# Mutating a minibinder against an ArsR/SmtB family regulator

The binder covers a surface formed by one face of a target helix, the start of a second helix and a neighbouring pair of strands. The target is an ArsR/SmtB family metalloregulator transcription factor from Saccharibacter, and the binder is a helical protein of 68 residues.

Target sequence: MMAETKQELLCHKVPVTEEQCRSLADEMRVLAQPQRLMILLLLRQQRCMVADIERLTGITQPMLSQYLGQLRRAELVVSERVGRKIFYRLAQTITAQKAQDLLAILVPETSLDSASDEEKSASSEEWPSYGHGAMFAQLL

Starting binder sequence: SPEEEDAGLSAVEKRYMRDARQAARRFGDLDALETLYDAAQNDSPEPLSPRFRELFARVYRDVKRRNQ

Here is the predicted structure of the unmutated complex.
Amino acid sequence: MMAETKQELLCHKVPVTEEQCRSLADEMRVLAQPQRLMILLLLRQQRCMVADIERLTGITQPMLSQYLGQLRRAELVVSERVGRKIFYRLAQTITAQKAQDLLAILVPETSLDSASDEEKSASSEEWPSYGHGAMFAQLL
Amino acid sequence: SPEEEDAGLSAVEKRYMRDARQAARRFGDLDALETLYDAAQNDSPEPLSPRFRELFARVYRDVKRRNQ
Repeated sequence: MMAETKQELLCHKVPVTEEQCRSLADEMRVLAQPQRLMILLLLRQQRCMVADIERLTGITQPMLSQYLGQLRRAELVVSERVGRKIFYRLAQTITAQKAQDLLAILVPETSLDSASDEEKSASSEEWPSYGHGAMFAQLL
Repeated sequence: SPEEEDAGLSAVEKRYMRDARQAARRFGDLDALETLYDAAQNDSPEPLSPRFRELFARVYRDVKRRNQ
């Protein structure tokens, strides 16, 4: 009763602008791609050179460079020079923190840690099954 | 021809030039090219040759011009 009344009042005014919704949708669209998700989840664990990302994800060139470019433009990853080598890691921007918070909800590290220990077994080269229908079905 | 242009490049450099030309054709994305250059620097056992840098820069500039 009271919840419906409060819900009715909220339906009278959308608390955000269309521009804000468009911006949010664009941020989500960057995440809505399997290969970019694989890269982000890998880099959540450790920084990597591009060759390591290729080896660990199976994403080959030139597509890998395209995905990394998209992630860098979205401010989700950065490159950094360490000695003579160039590594990629998660950015420390507000945008990157929001994306990582969302991914922590959708793909908890506890679930990944349980399915594969620190070194991830070779038998877990594919994503662990989160029940039938993936993690979203479990959360709904 | 790409084969004639790439004569004298190392095997790693030839691979990255092929990937760069493919990325330029498929994506037209300067960030993708910059990422390929980073990978080439890391994967090459020797510093990238002046010829490779010149050829790569040519691909990069062509994409940059097309994006304007």

The binder's second helix lies near target P62 and M63, while its third runs past S65, Q66 and R72 toward I86 and Y88 on the strands. All structures and binding outcomes here are computed, not measured. Each candidate is built on, and compared with, the best design so far, called the current lead.

## 1. Position 19

Binder D19 only grazes target Q61 and P62. Mutating D to Y at position 19 is expected to improve binding. The tyrosine packs against both residues, probably because its broad ring covers them as a short carboxylate cannot. Binder A32 loses contact with target S65. This candidate becomes the current lead.

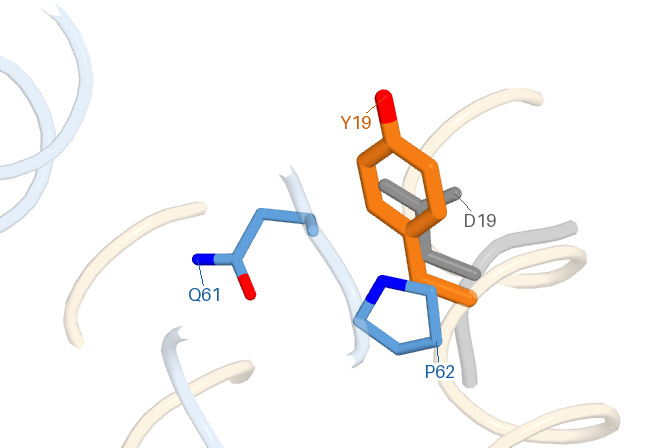
D to Y at position 19 beside target Q61 and P62, with the old side chain gray, the new one orange and target residues blue. These views use one predicted model apiece and draw its polar contacts as dashes; a bond that most other predictions lack is treated as absent in the text.

## 2. Positions 22, 27 and 34

This candidate combines Q to H at position 22, F to L at position 27 and E to R at position 34. Q22 brushes target P62, F27 rests on P62, M63 and Q66, and E34 forms a salt bridge with R72. The swaps are predicted to leave a far weaker binder, with no reliable bound arrangement. Charge reversal beside target R72 may contribute, but the mutations cannot be separated.

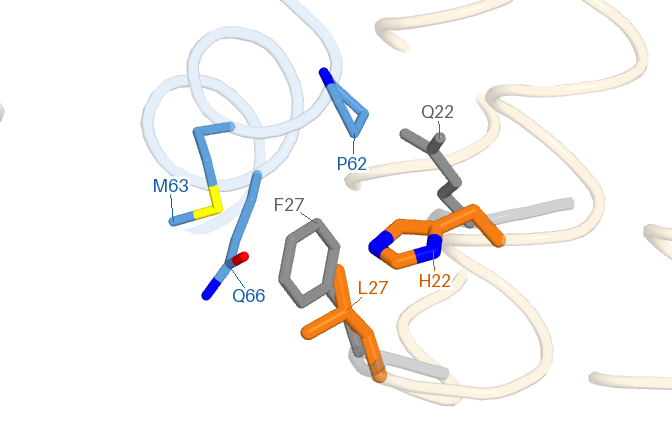
F to L at position 27 and Q to H at position 22, with target P62, M63 and Q66.

## 3. Position 27

Mutating F to V at position 27 replaces the ring lying on target P62, M63 and Q66. The variant should bind less tightly than the current lead. Valine just reaches Q66 and appears too short to cover this patch.

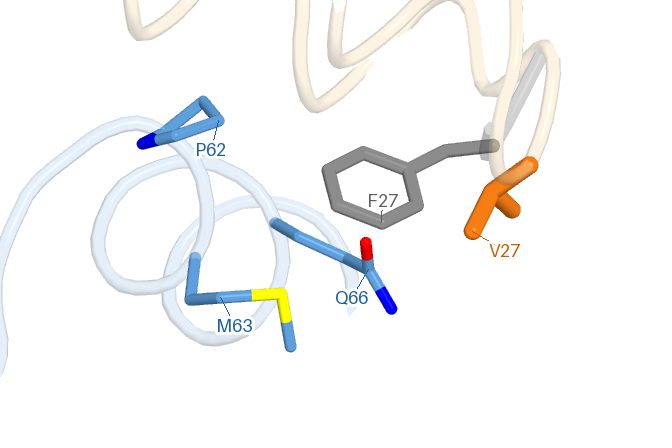
F to V at position 27, with target P62, M63 and Q66.

## 4. Position 36

Binder L36, here in contact with target Q61 and S65, undergoes the mutation L to S at position 36. In the prediction, the variant performs far worse than the current lead. Serine scarcely meets S65, and binder Y19 loses target P62, suggesting that leucine's bulk also supports nearby packing.

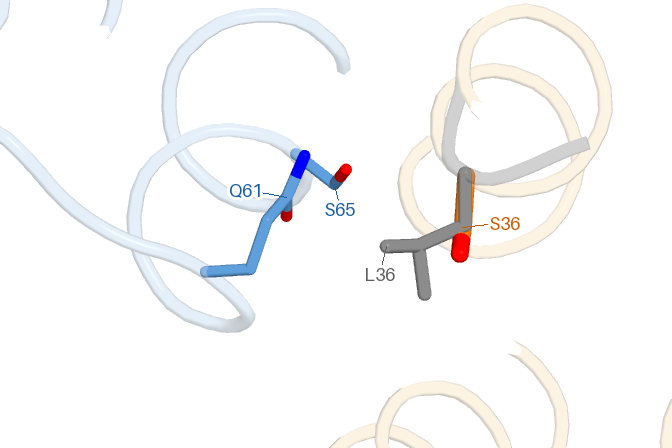
L to S at position 36, with target Q61 and S65.

## 5. Positions 32, 34 and 36

The mutations are A to N at position 32, E to L at position 34 and L to A at position 36. The original residues contact target Q66, R72, and Q61 with S65, respectively. With all three present, the binder's hold is predicted to loosen sharply. No dependable complex emerges, so the individual contributions are unclear.

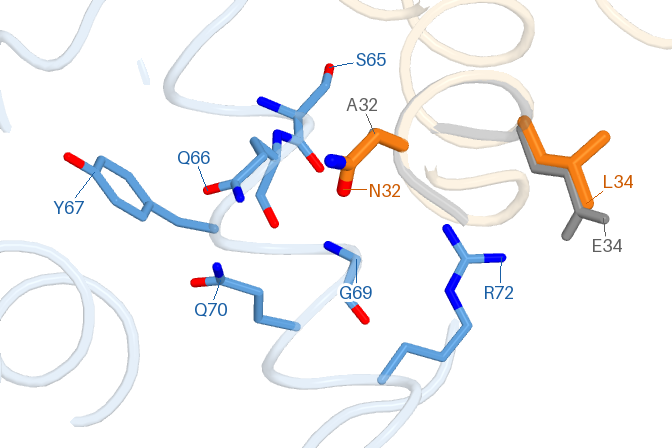
E to L at position 34 and A to N at position 32, overlaid on the earlier pose near target S65, Q66 and R72.

## 6. Position 11

Binder A11, in the second helix, has no lasting contact with the target. Mutating A to P at position 11 is expected to leave binding about as it is. Proline makes no steady contact either. It often disrupts helices but seems tolerated here, and the current lead stays.

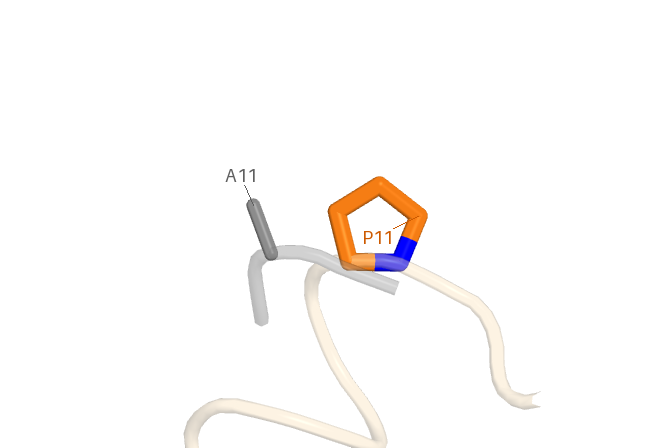
A to P at position 11, with no target residue close enough to draw.

## 7. Positions 27, 31 and 39

This candidate carries F to Y at position 27, D to R at position 31 and A to S at position 39. F27 covers target P62, M63 and Q66, and A39 touches V50. D31 contacts G69, makes a backbone hydrogen bond with R72 and pairs with R73. The swaps are predicted to give a much weaker binder.

Binder S39 gains a hydrogen bond to target Q61, but Y27 misses P62, and R31 gives up the salt bridge while placing positive charge near target R72. Repulsion is a plausible cause, though it is not isolated.

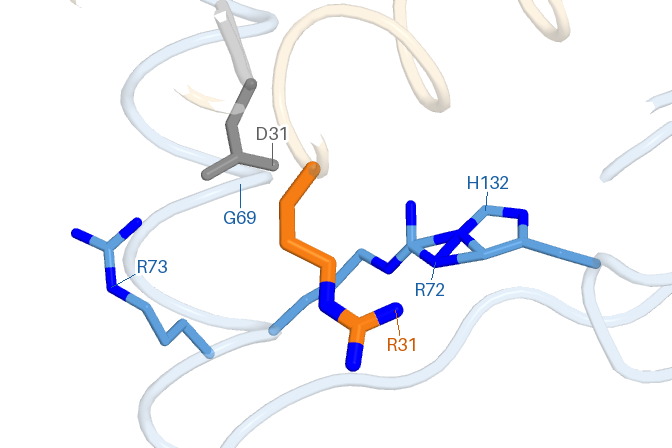
D to R at position 31, with target G69, R72 and R73.

## 8. Position 38

Binder D38 lies against target I86 and hydrogen-bonds to Y88. With D to N at position 38, the variant should bind far less tightly than the current lead. Asparagine keeps I86 but loses the Y88 bond, and binder D31 and T35 lose hydrogen bonds to target R72. A carboxylate is probably the better acceptor for the tyrosine hydroxyl.

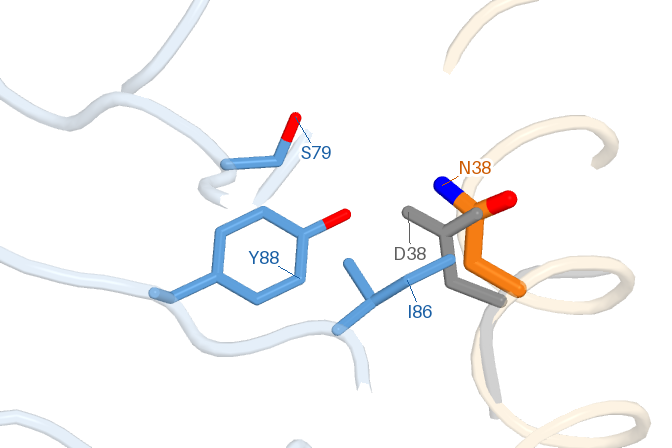
D to N at position 38, with target S79, I86 and Y88.

## 9. Positions 26, 37 and 41

The mutations are R to E at position 26, Y to W at position 37 and Q to M at position 41. R26 grazes target M63, Y37 has no steady contact, and Q41 skims R81 and I86. The variant is predicted to outperform the current lead, and it takes over with all three mutations.

Binder M41 settles on target I86 and D38 adds packing against Y88, while E26 and W37 make no steady contact. Added nonpolar contact may help, but no single mutation can be credited.

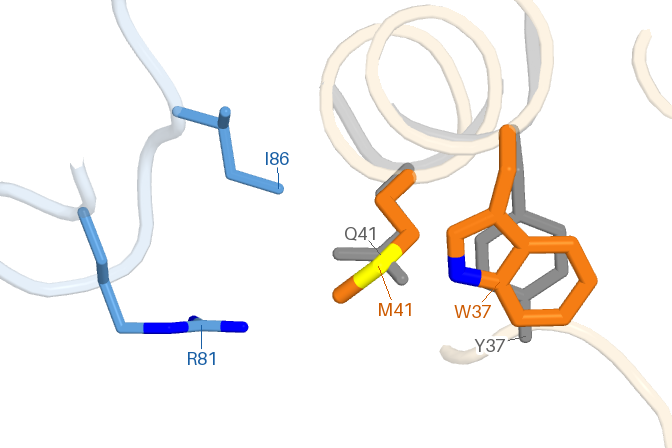
Q to M at position 41 and Y to W at position 37, with target R81 and I86.

## 10. Position 36

Binder L36 now contacts target P62 and S65. With L to A at position 36, the modelled hold loosens greatly. Alanine hardly reaches S65. It is nonpolar and suits helices, so lost bulk is the likely problem, as with serine.

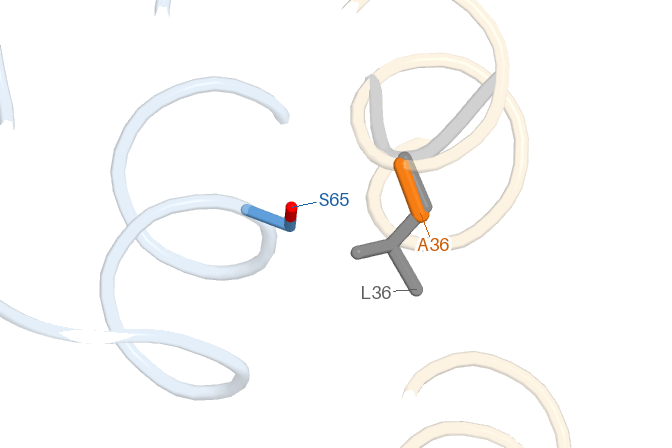
L to A at position 36 beside target S65, with the old binder overlaid on the new pose.

## 11. Positions 19, 27 and 32

This candidate has Y to L at position 19, F to L at position 27 and A to L at position 32. Y19 covers target Q61 and P62, F27 covers P62, M63 and Q66, and A32 touches Q66. The combination is expected to weaken binding severely, and its placement on the target is uncertain. Lost aromatic surface and crowding at position 32 are both possible causes.

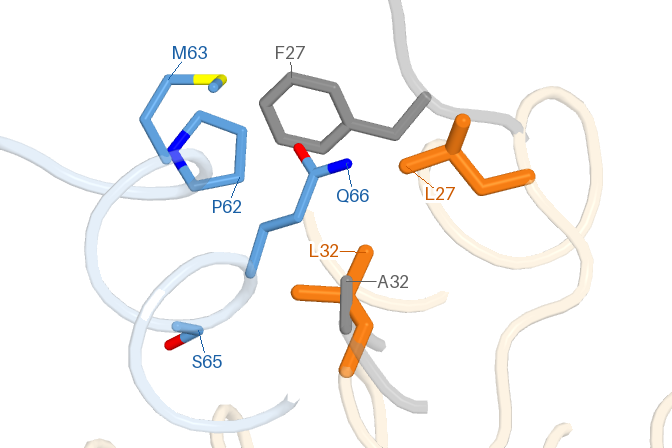
A to L at position 32 and F to L at position 27, with target P62, M63, S65 and Q66.

## 12. Positions 32, 36 and 39

The mutations are A to N at position 32, L to N at position 36 and A to W at position 39. The original residues meet target Q66, P62 with S65, and V50, respectively. The swaps should leave a far weaker binder, and no convincing complex is found. Losing leucine could suffice, although tryptophan may also be too large for its site.

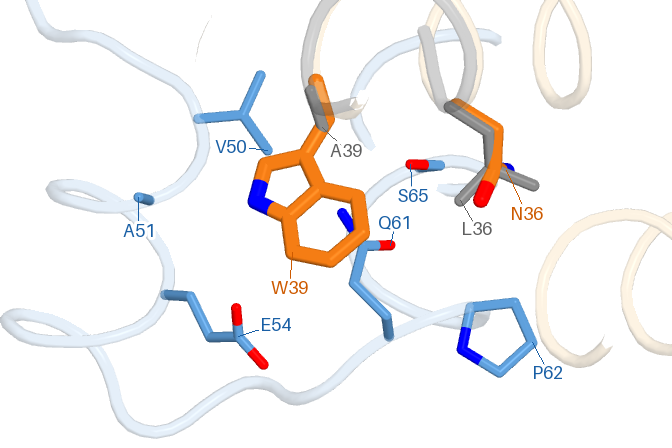
A to W at position 39 and L to N at position 36, overlaid on the earlier pose near target V50, Q61, P62 and S65.

## 13. Position 42

Binder N42 contacts target M49, K85 and I86 and hydrogen-bonds to the I86 backbone. With N to E at position 42, the variant should bind less tightly than the current lead. Glutamate keeps M49 but bonds to the V50 backbone instead, and binder D38 loses target Y88. The longer side chain apparently cannot reproduce asparagine's fit along the strand.

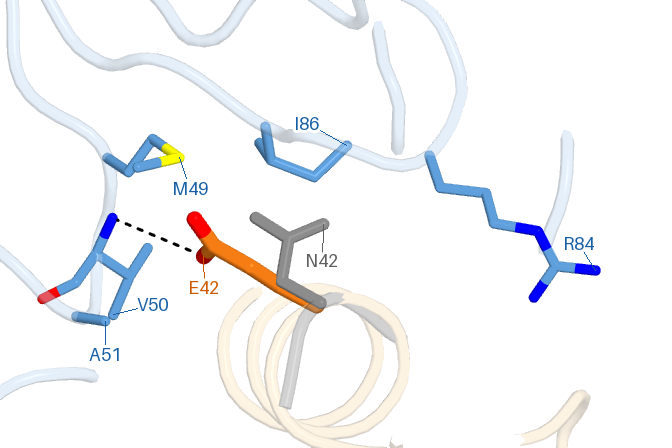
N to E at position 42 near target M49, V50 and I86, with the old binder overlaid on the new pose.

## 14. Position 27

Mutating F to M at position 27 changes the side chain covering target P62, M63 and Q66. The variant is predicted to perform worse than the current lead. Methionine reaches the same residues, so the contacts alone do not explain this. A rigid, flat ring may fit better than a flexible chain.

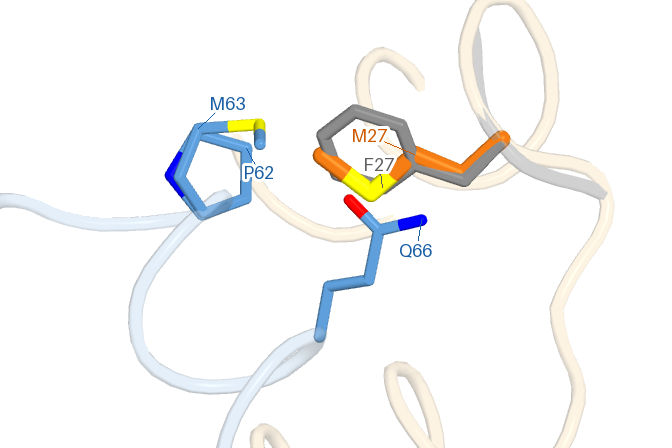
F to M at position 27 near target P62, M63 and Q66, with the old binder overlaid on the new pose.

## 15. Position 35

Binder T35 sits against target S65, L68 and Y88 and hydrogen-bonds to R72 and Y88. With T to V at position 35, the predicted hold tightens greatly. Valine keeps the packing without those bonds, and binder A32 loses target Q66. The two side chains are similar in shape, so this site probably prefers a methyl group to a hydroxyl, which is costly to remove from water. This candidate becomes the current lead.

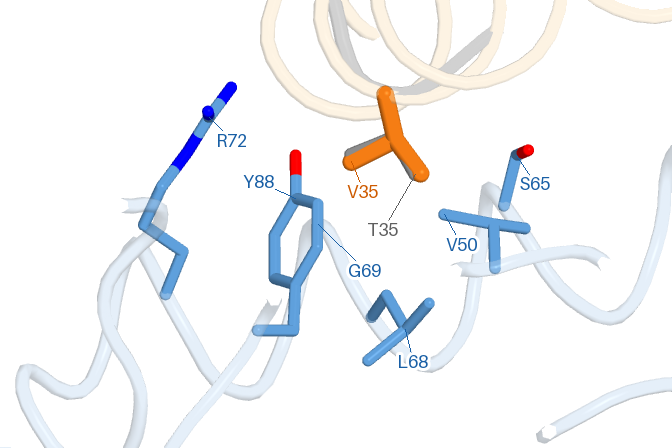
T to V at position 35, with target S65, L68, R72 and Y88.

## 16. Position 41

Binder M41 rests on target I86. Mutating M to W at position 41 is expected to leave binding essentially unchanged. Tryptophan keeps I86 and adds a hydrogen bond to the target R84 backbone, with no evident net benefit. Methionine stays.

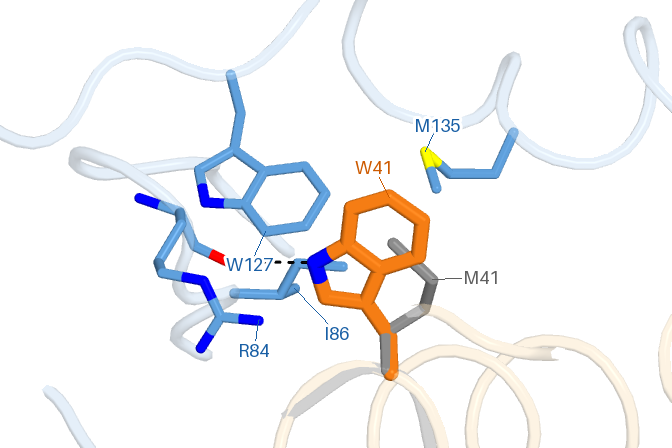
M to W at position 41 near target R84 and I86, with the old binder overlaid on the new pose.

## 17. Position 42

Binder N42 now packs and hydrogen-bonds along target K85 and I86. Swapping N to W at position 42 is predicted to give a much weaker binder. Tryptophan touches M49 and K85 but loses the hydrogen bonds, while binder D38 and M41 lose packing on target Y88 and I86. Its bulk likely disturbs the fit against the strand.

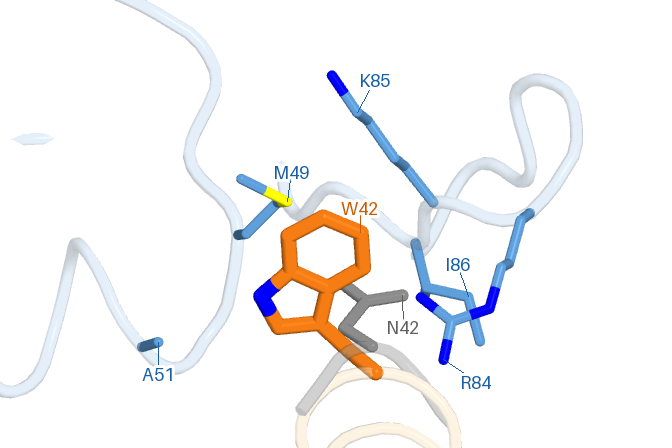
N to W at position 42, with target M49, K85 and I86.

## 18. Positions 27, 35 and 36

This candidate combines F to Y at position 27, V to A at position 35 and L to K at position 36. F27 covers target P62, M63 and Q66, V35 meets S65, L68 and Y88, and L36 touches S65. The variant should bind far less tightly than the current lead, and no trustworthy arrangement emerges. Lost nonpolar packing is a likely cause, but it cannot be assigned to one position.

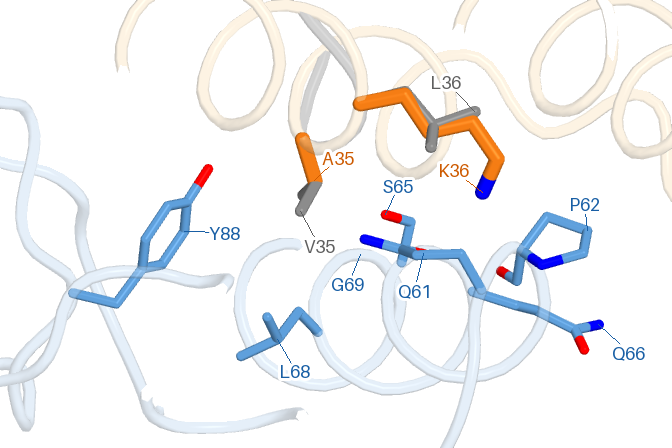
V to A at position 35 and L to K at position 36, overlaid on the earlier pose near target S65, L68 and Y88.

## 19. Position 41

Mutating M to Y at position 41 replaces the side chain lying on target I86. The variant is predicted to perform on par with the current lead, which is kept. Tyrosine retains I86 and both packs against and hydrogen-bonds to target R81. As with tryptophan, the extra bond may merely replace one to water.

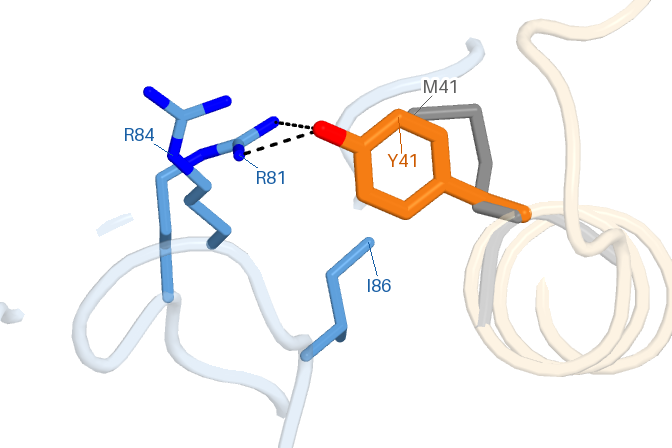
M to Y at position 41 near target R81 and I86, with the old binder overlaid on the new pose.

## The resulting design

Candidate 15 is the best overall, with a confidently modelled interface and far better predicted binding than the start. It carries D to Y at position 19, R to E at position 26, T to V at position 35, Y to W at position 37 and Q to M at position 41.

Final binder sequence: SPEEEDAGLSAVEKRYMRYARQAAREFGDLDALEVLWDAAMNDSPEPLSPRFRELFARVYRDVKRRNQ

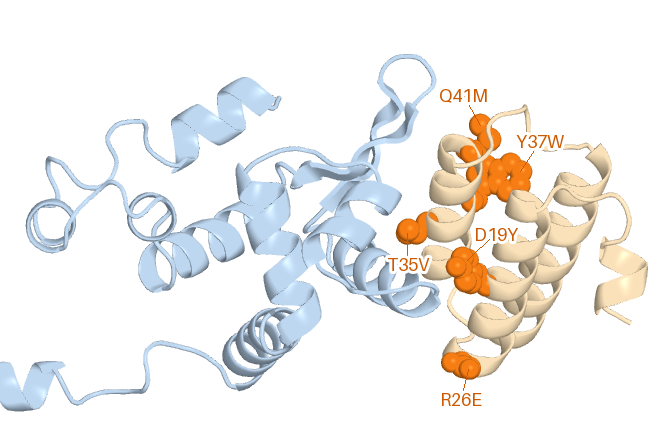
The final complex, with the target pale blue, the binder pale orange and side chains that differ from the start shown as orange spheres.

## What the target wants from a binder

Around target P62, the predictions favor aromatic rings at binder positions 19 and 27, specifically tyrosine and phenylalanine. At the centre they favor nonpolar packing, with valine at 35 against target L68 and Y88 and a full-sized leucine at 36 beside S65.

Along the strands, they favor aspartate at binder position 38 to bond with target Y88, and compact asparagine at 42 to bond with the backbone at K85 and I86. Position 41 accepts methionine, tryptophan or tyrosine over target I86. Acidic residues at binder positions 29, 31 and 34 complement target R72 and R73, and alanines remain at 32 and 39, though none of these is tested alone.

The predictions argue against replacing F27, shrinking L36, neutralizing D38 or enlarging N42 and, less certainly, against positive charge facing the target's arginines. An extra hydrogen bond is no guarantee of better predicted binding on this surface.